Nanobody side chains at the surface of MftB

The starting design was a 123-residue nanobody that sat against a helix and the N-terminal loop of the mycofactocin biosynthesis chaperone MftB from Actinomycetota. All structures and binding outcomes here were predicted, not measured.

Target: MEDRGLPEVVRLKDARGERPENAAGIGAFWYEPEVWTLPISPAARVLYAGLCSFLAQGEVNRKDLRGTLKDHPDAAIADALGELVGKGLLRPVPDAAGASYEVRSARETER

Starting nanobody: EVQLVESGGGVVQPGGSLRLSCAASGFNFSNHYMYWYRQAAGIERELIASISTTGTINYVDSVKGRFTISRDNSENTMYLQMNSLRAEDTGLYYCASLNVLGSPSEPPGTLYWGQGTLVTVSS

Backbone model:
């Protein structure tokens, strides 16, 4: 019986555009400070920043995805993913192999 | 087989109201994050509202205070109550469904789409 938790792999495509001068982060990892002002849950904020850290790799596996929200059940991580889609920070992309999302700019969702 | 069927679109005068429905089948409706999108002529489809599996609701600013999203899991149906309609609300309205977790019979990360229902706001 297959585990009905998080996908084994989530594919990520960087759709944030150019790194702004005020971006937070270290090295290739960065995120926009506007994420802290969006009306989203703490779980969704942490998940978004975590996904940004995997953009150079283009994917995140189940273990690392669970690691972004340690101590949260899979369903809570799933709701955070759906919340990010609703706020325009993620956009699902068709992929025959499984879950795939564009990671989008926090600045565009506020406009 | 997953199906989403929108209904309730029509022609209405500015200031009027419409209620859209999205009837779902072929998946466990209560486990899906549900969305309403709108597409006006000449522009990209835009997300306008969403409702989580637990009933958490989000709206974009342009519809806040005028539109109300809801779901009835016993009827496998999502609704959009649209009040105080304006000419700029004219467009094709789509429901969408996201299976973020997946199951043996349903691939994860798939965004399913309805066919759309047309809303025209004109005097």
């Amino acid at each position: 019986m297959e585990d009905r938790g998080l996908p084994e792999v989530v594919r990520l495509k960087d759709a944030r555009g150019e790194r702004p001068e005020n971006a937070a982060g270290i090295g290739a990892f960065w995120y926009e400070p506007e994420v802290w002002t969006l009306p989203i849950s703490p779980a969704a904020r942490v998940l978004y920043a975590g996904l940004c850290s995997f953009l150079a790799q283009g994917e995140v596996n189940r273990k690392d995805l669970r690691g972004t929200l340690k101590d949260h059940p899979d369903a809570a991580i799933a709701d955070a993913l759906g919340e990010l889609v609703g706020k325009g920070l993620l956009r699902p992309v068709p992929d025959a192999a499984g879950a795939s999302y564009e990671v989008r700019s926090a600045r565009e969702t506020e406009r | 087989e997953v199906q989403l069927v929108e209904s309730g679109g029509g022609v209405v005068q500015p200031g009027g109201s419409l209620r859209l429905s999205c009837a779902a089948s072929g998946f466990n409706f209560s486990n899906h994050y549900m969305y309403w999108y709108r597409q006006a002529a000449g522009i990209e489809r835009e997300l306008i509202a969403s409702i989580s599996t637990t009933g958490t609701i989000n709206y974009v600013d342009s519809v806040k205070g005028r539109f109300t999203i809801s779901r009835d899991n016993s009827e496998n149906t999502m609704y959009l109550q649209m009040n105080s309609l304006r000419a700029e609300d004219t467009g094709l309205y789509y429901c969408a469904s996201l299976n973020v977790l997946g199951s043996p019979s349903e691939p994860p990360g798939t965004l399913y789409w309805g066919q759309g229902t047309l809303v025209t706001v004109s005097s």

Numbering is sequential along each chain, not an antibody scheme. The binder's Tyr33 and Tyr35 (CDR1), Leu47 (framework) and Thr53 (CDR2) lined the target helix from Asp79 to Gly86. CDR3 covered the target's hydrophobic Ala78, Leu81, Val85 and Pro92 and reached its loop from Arg4 to Pro7. Each trial mutated the best binder so far, called the reference.

Trial 1 made G102S in CDR3, where glycine had only grazed target Arg4. Against the reference, the variant won on predicted affinity and was kept. Ser102 formed a backbone-to-backbone hydrogen bond with target Gly5. Glycine has the same backbone groups, so serine probably helped by restricting the loop to a suitable shape.

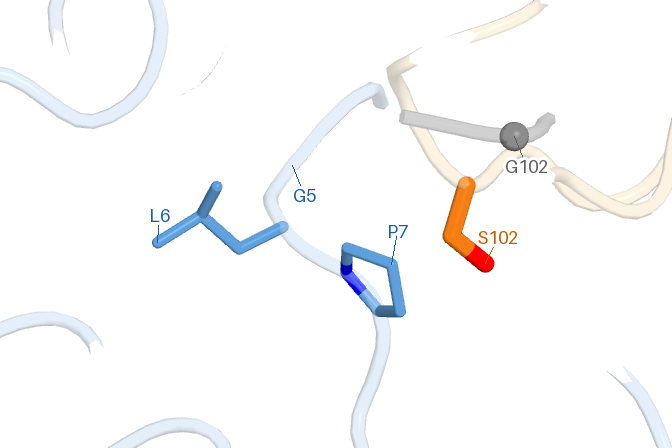
G102S beside target Gly5, Leu6 and Pro7, with the old side chain gray, the new one orange and target residues blue. Here and below, any dashes link polar atoms that lie close in one sampled model; a bond that most other predictions lack is treated as absent in the text.

Trial 2 made P108N in CDR3, whose proline lay against target Pro7 and Ala99. The computed outcome was negative for binding, and the reference stayed. Asn108 kept only the Pro7 contact, suggesting that the rigid, nonpolar ring was better at spanning these two target loops.

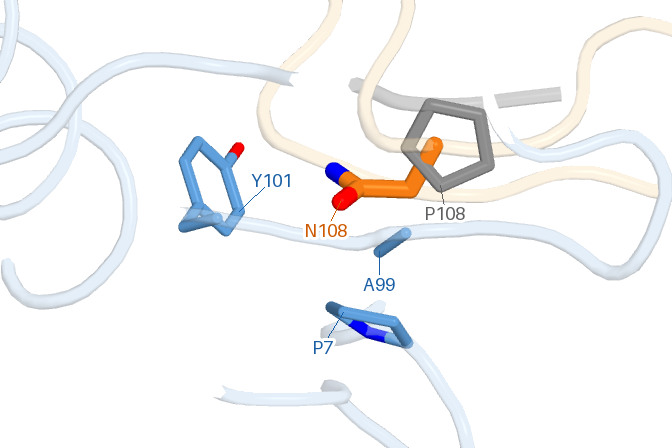
P108N with target Pro7, Ala99 and Tyr101.

Trial 3 combined N31D in CDR1 and S52K in CDR2. Asn31 had hydrogen-bonded to target Arg4, and Ser52 to target Asp79. With both introduced, the nanobody became a far weaker predicted binder and was dropped. Asp31 gained a salt bridge to Arg4, but Lys52 merely touched Asp79, and binder Thr54 lost its hydrogen bond there. Although binder Tyr33 gained bonds to Asp79, lysine may have fitted poorly despite its complementary charge.

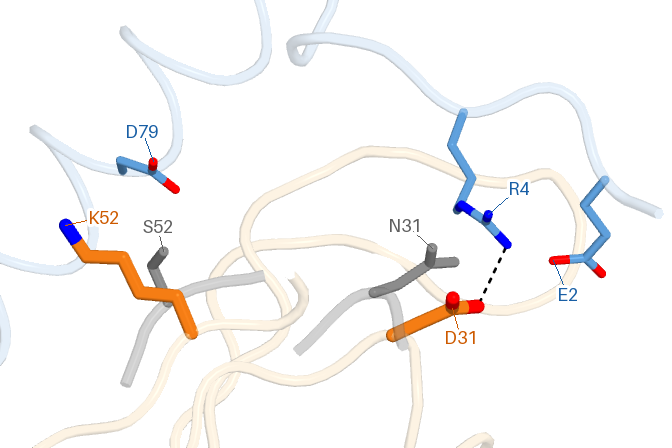
S52K and N31D with target Glu2, Arg4 and Asp79.

Trial 4 paired Y35W with S103I in CDR3. Tyr35 had rested on target Gly82 and Gly86, hydrogen-bonding to the Gly82 backbone, while Ser103 bonded to target Glu2. Modelled binding was impaired, and neither mutation was kept. Trp35 added contact with target Val85, Ile103 only brushed target Arg4, and both hydrogen bonds vanished. Losing either hydroxyl could explain the result.

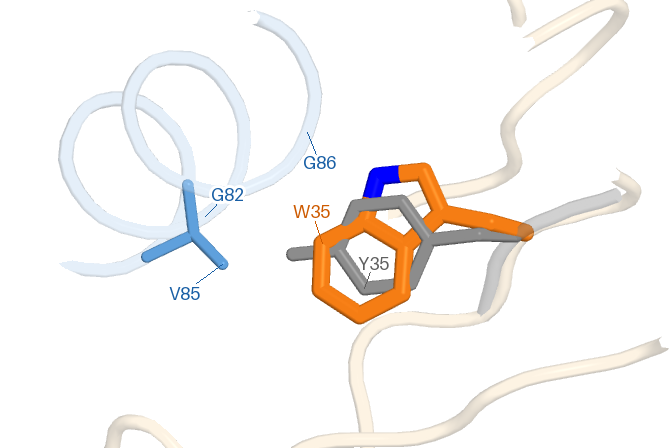
Y35W with target Gly82, Val85 and Gly86.

Trial 5 made Y33N and, in CDR3, L98S. Tyr33 had covered target Asp79, Gly82 and Glu83, and Leu98 met target Val85. Predicted affinity was far lower than that of the reference, which stood. The variant could not be placed reliably, plausibly because two small polar residues left too little surface against the helix.

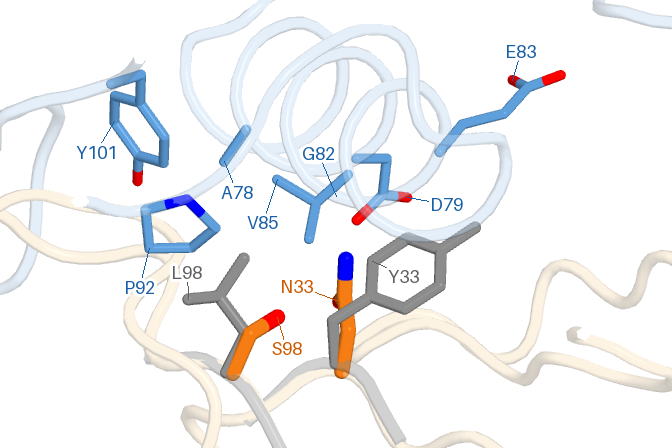
Y33N and L98S laid onto the earlier design's pose, near target Asp79, Gly82, Glu83 and Val85.

Trial 6 combined Y33W, at the same helix contact, with S102Y, where serine's backbone bonded to target Gly5. The variant lost heavily to the reference on predicted affinity and was discarded. Tyr102 kept that bond, and Trp33 kept the helix contacts and hydrogen-bonded to target Asp79, although binder Ser52 lost its packing there. These contacts do not explain so large a loss.

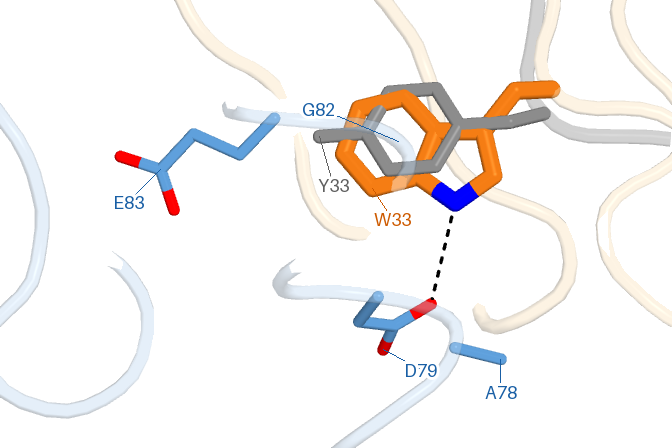
Y33W with target Ala78, Asp79, Gly82 and Glu83.

Trial 7 made T54H in CDR2 and L101N in CDR3. Thr54 had hydrogen-bonded to target Asp79, and Leu101 nestled among target Arg4, Gly5 and Ala78. The computed outcome was about flat for binding, so the reference stayed. His54 had no lasting contact, and Asn101 just reached target Ala75. The binder adopted a different pose, so the tie says little about what those residues contributed in the original one.

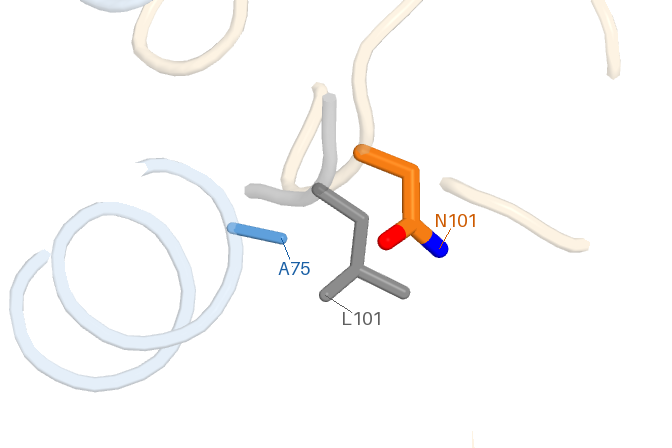
L101N near target Ala75, with the old binder laid onto the new pose.

Trial 8 combined S52Y with S105D and L111M in CDR3. Ser52 had bonded to target Asp79 and Ser105 to target Glu2, while Leu111 touched target Pro92. With these introduced, the nanobody became a tighter predicted binder and the new reference. Tyr52 lay against Asp79 and hydrogen-bonded to the backbone of target Glu83, Met111 added target Val85, and Asp105 had no stable partner. Binder Tyr33 also gained hydrogen bonds to Asp79. Fuller coverage of the helix probably helped, though no mutation can be credited alone.

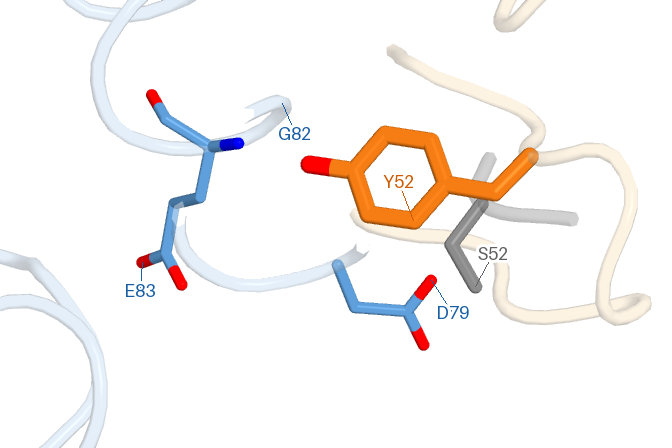
S52Y with target Asp79, Gly82 and Glu83.

Trial 9 made P108E. The proline touched target Pro7 and Ala99 and now shared a backbone hydrogen bond with Ala99. Predicted binding was impaired, so proline stayed. Glu108 kept both contacts but lost the bond, again suggesting that the ring held CDR3 in a useful conformation.

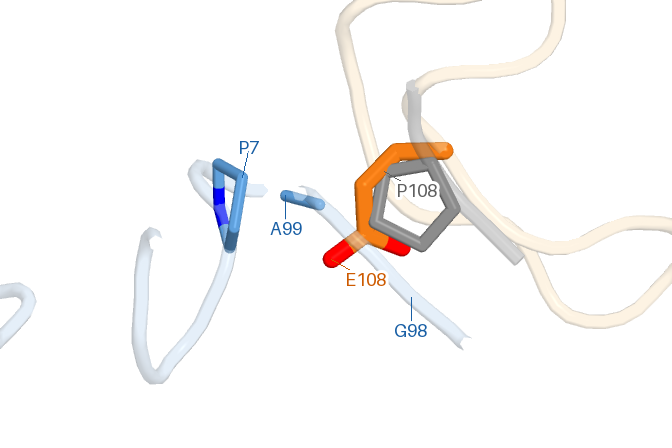
P108E with target Pro7, Gly98 and Ala99.

Trial 10 paired S30G in CDR1 with L98N. Ser30 had skimmed target Arg4, while Leu98 sat against target Val85 and Pro92. Computed affinity was far lower, and the reference held. No dependable pose emerged. Putting a polar amide on that hydrophobic patch is the likelier cause, though glycine could also have loosened CDR1.

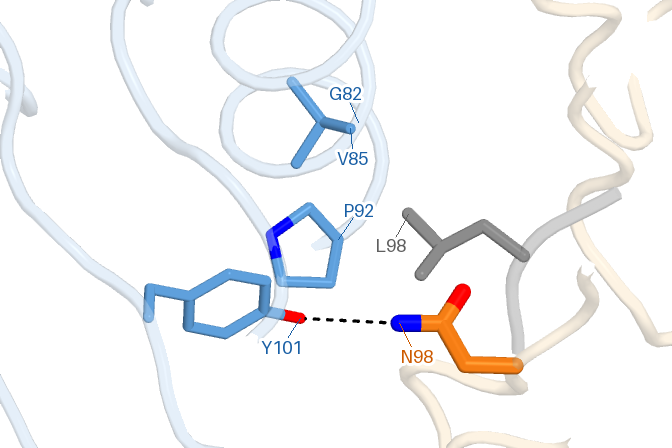
L98N with target Gly82, Val85, Pro92 and Tyr101.

Trial 11 made Y33E and Y52S. Tyr33 had spanned target Ala78, Asp79 and Gly82, bonding to both backbone and side chain of Asp79, and Tyr52 linked target Asp79 and Glu83. The variant lost by a wide margin on predicted affinity and was dropped. Ser52 regained its bond to Asp79, but Glu33 put a negative charge beside that carboxylate. Repulsion probably compounded the loss of two aromatic rings.

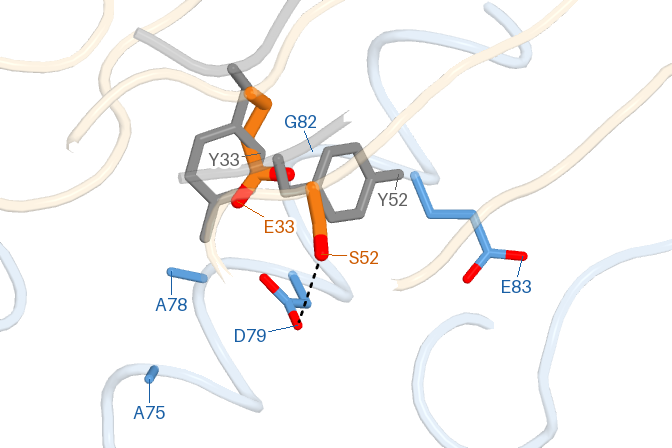
Y33E and Y52S with target Ala78, Asp79, Gly82 and Glu83.

Trial 12 made L101W, where leucine touched target Arg4, Gly5, Leu6 and Ala78. The computed effect on binding was roughly neutral, and leucine was retained. Trp101 kept those neighbors and added target Asp74 and Ala75. The extra surface apparently bought nothing, for reasons the contacts do not reveal.

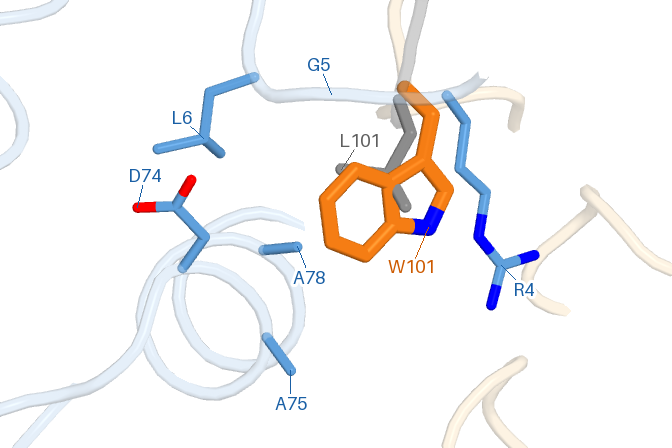
L101W with target Arg4, Gly5, Leu6, Asp74, Ala75 and Ala78.

Trial 13 combined Y35A with P104E in CDR3. Tyr35 had lain over target Gly82 and Gly86, and Pro104 against target Asp3. With both changes, the nanobody became a much weaker predicted binder and was set aside. Its placement was too uncertain to read contacts. Alanine may have left a gap over the glycines, and glutamate may have been repelled by the target's acidic N-terminal residues.

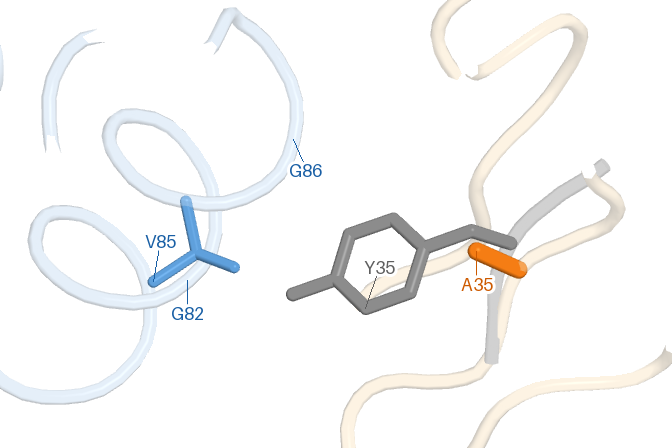
Y35A with target Gly82, Val85 and Gly86.

Trial 14 made Y35S and L98V, changing the tyrosine bonded to target Gly82 and the leucine against target Val85 and Pro92. Modelled binding was severely impaired, and the reference stayed. Again there was no trustworthy pose. Serine retains a hydroxyl and valine is hydrophobic, so reach probably mattered as well as chemistry at one or both positions.

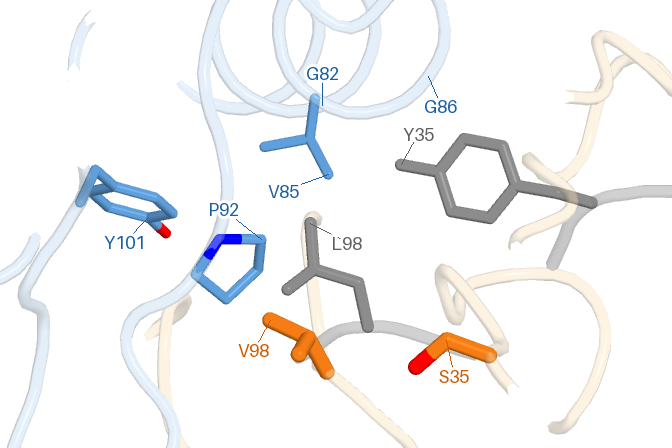
L98V and Y35S with target Gly82, Val85, Gly86 and Pro92.

Trial 15 combined Y52H with V100I and L101D in CDR3. On the target, Tyr52 had engaged Asp79 and Glu83, Val100 met Ala78 and Leu81, and Leu101 lay between Ala78 and the N-terminal loop. Predicted affinity was lower, and none was kept. His52 bonded to target Asp79, Ile100 made a backbone bond to target Gly5 but left Leu81, and Asp101 formed a salt bridge with target Arg4. The pose shifted and binder Tyr33 lost its bonds to Asp79, which may have outweighed the new polar contacts.

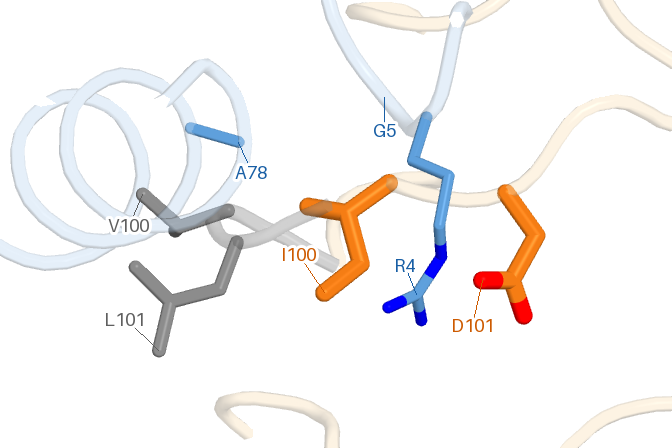
V100I and L101D with target Arg4, Gly5 and Ala78, the old binder laid onto the new pose.

Trial 16 made Y52Q alone, replacing the ring that lay on target Asp79 and bonded to the Glu83 backbone. The variant lost heavily on predicted affinity, so tyrosine stayed. Gln52 made only glancing contacts with the helix, the pose shifted, and the binder's framework Tyr37 lost its bond to target Gly86. A flexible amide apparently could not replace the ring in seating the binder.

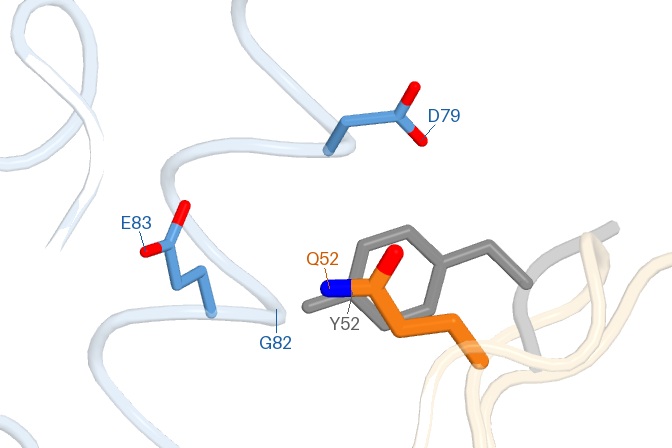
Y52Q with target Asp79, Gly82 and Glu83.

Trial 17 made V100F, S102N and P107Y in CDR3. Val100 had touched target Ala78 and Leu81, Ser102 bonded to target Gly5, and Pro107 grazed target Gly98. The computed outcome was negative for binding, and the reference held. Phe100 reached further, to target Pro7, Gly82, Val85 and Tyr101, Asn102 added a bond to the backbone of target Arg4, and Tyr107 found no consistent partner. The pose shifted, costing binder Tyr33, Tyr37 and Tyr52 helix contacts, perhaps to make room for phenylalanine.

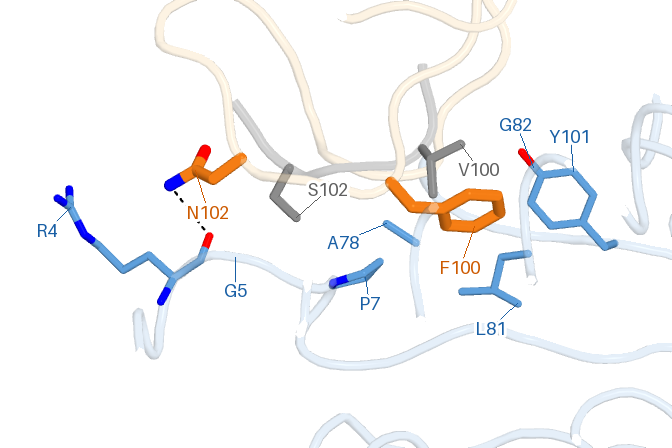
V100F and S102N with target Arg4, Gly5, Pro7, Ala78 and Leu81.

Trial 18 paired S102E with D105S. Ser102 had its backbone bond to target Gly5, and Asp105 had no regular contact. With both introduced, the nanobody became a tighter predicted binder and the new reference. Glu102 kept that bond, touched target Pro7 and bonded to the backbone of target Glu8, despite the nearby like charge. Binder Ser105 and Ser103 both gained hydrogen bonds to target Glu2. Either mutation could have improved the hold on this loop.

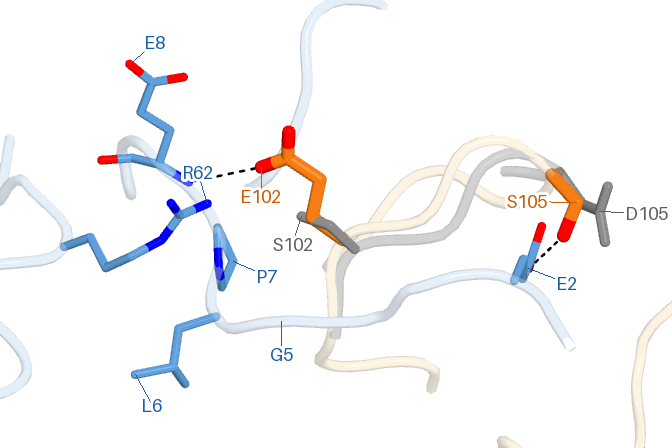
S102E and D105S with target Glu2, Gly5, Pro7 and Glu8.

That variant was the best overall, with far better predicted binding than the start and a confidently modelled interface. It carried S52Y, G102E and L111M, with position 105 back at serine.

Final nanobody: EVQLVESGGGVVQPGGSLRLSCAASGFNFSNHYMYWYRQAAGIERELIASIYTTGTINYVDSVKGRFTISRDNSENTMYLQMNSLRAEDTGLYYCASLNVLESPSEPPGTMYWGQGTLVTVSS

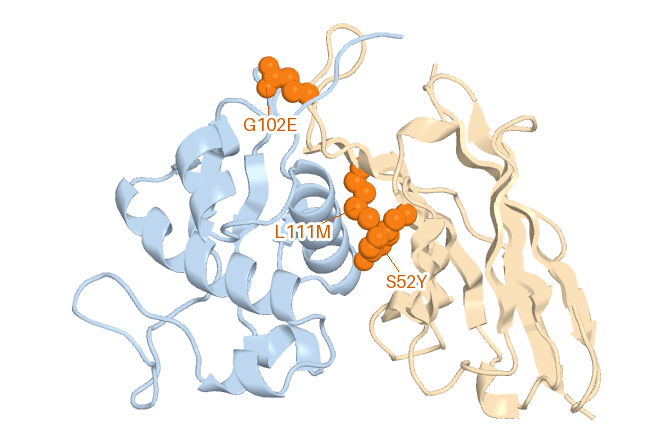
The final complex, with the target pale blue, the binder pale orange and side chains that differ from the start as orange spheres.

Overall, the predictions favored tyrosines at binder positions 33, 35 and 52, along the target helix from Ala78 to Gly86. Glycines leave this helix face open, so rings can lie close and hydroxyls can reach the backbone. They also favored leucine at 98 against target Val85, valine at 100 against target Ala78 and Leu81, and methionine at 111 by target Pro92. Among these, only position 52 was tested alone.

Along the target's loops, the predictions favored serine or glutamate at binder position 102 with a backbone bond to target Gly5, serines at 103 and 105 facing target Glu2, and proline at 108, while binder position 101 was more tolerant. They argued against shrinking the helix-facing tyrosines or Leu98, placing an acid beside target Asp79, and adding bulk or salt bridges at the cost of existing hydrogen bonds to the helix.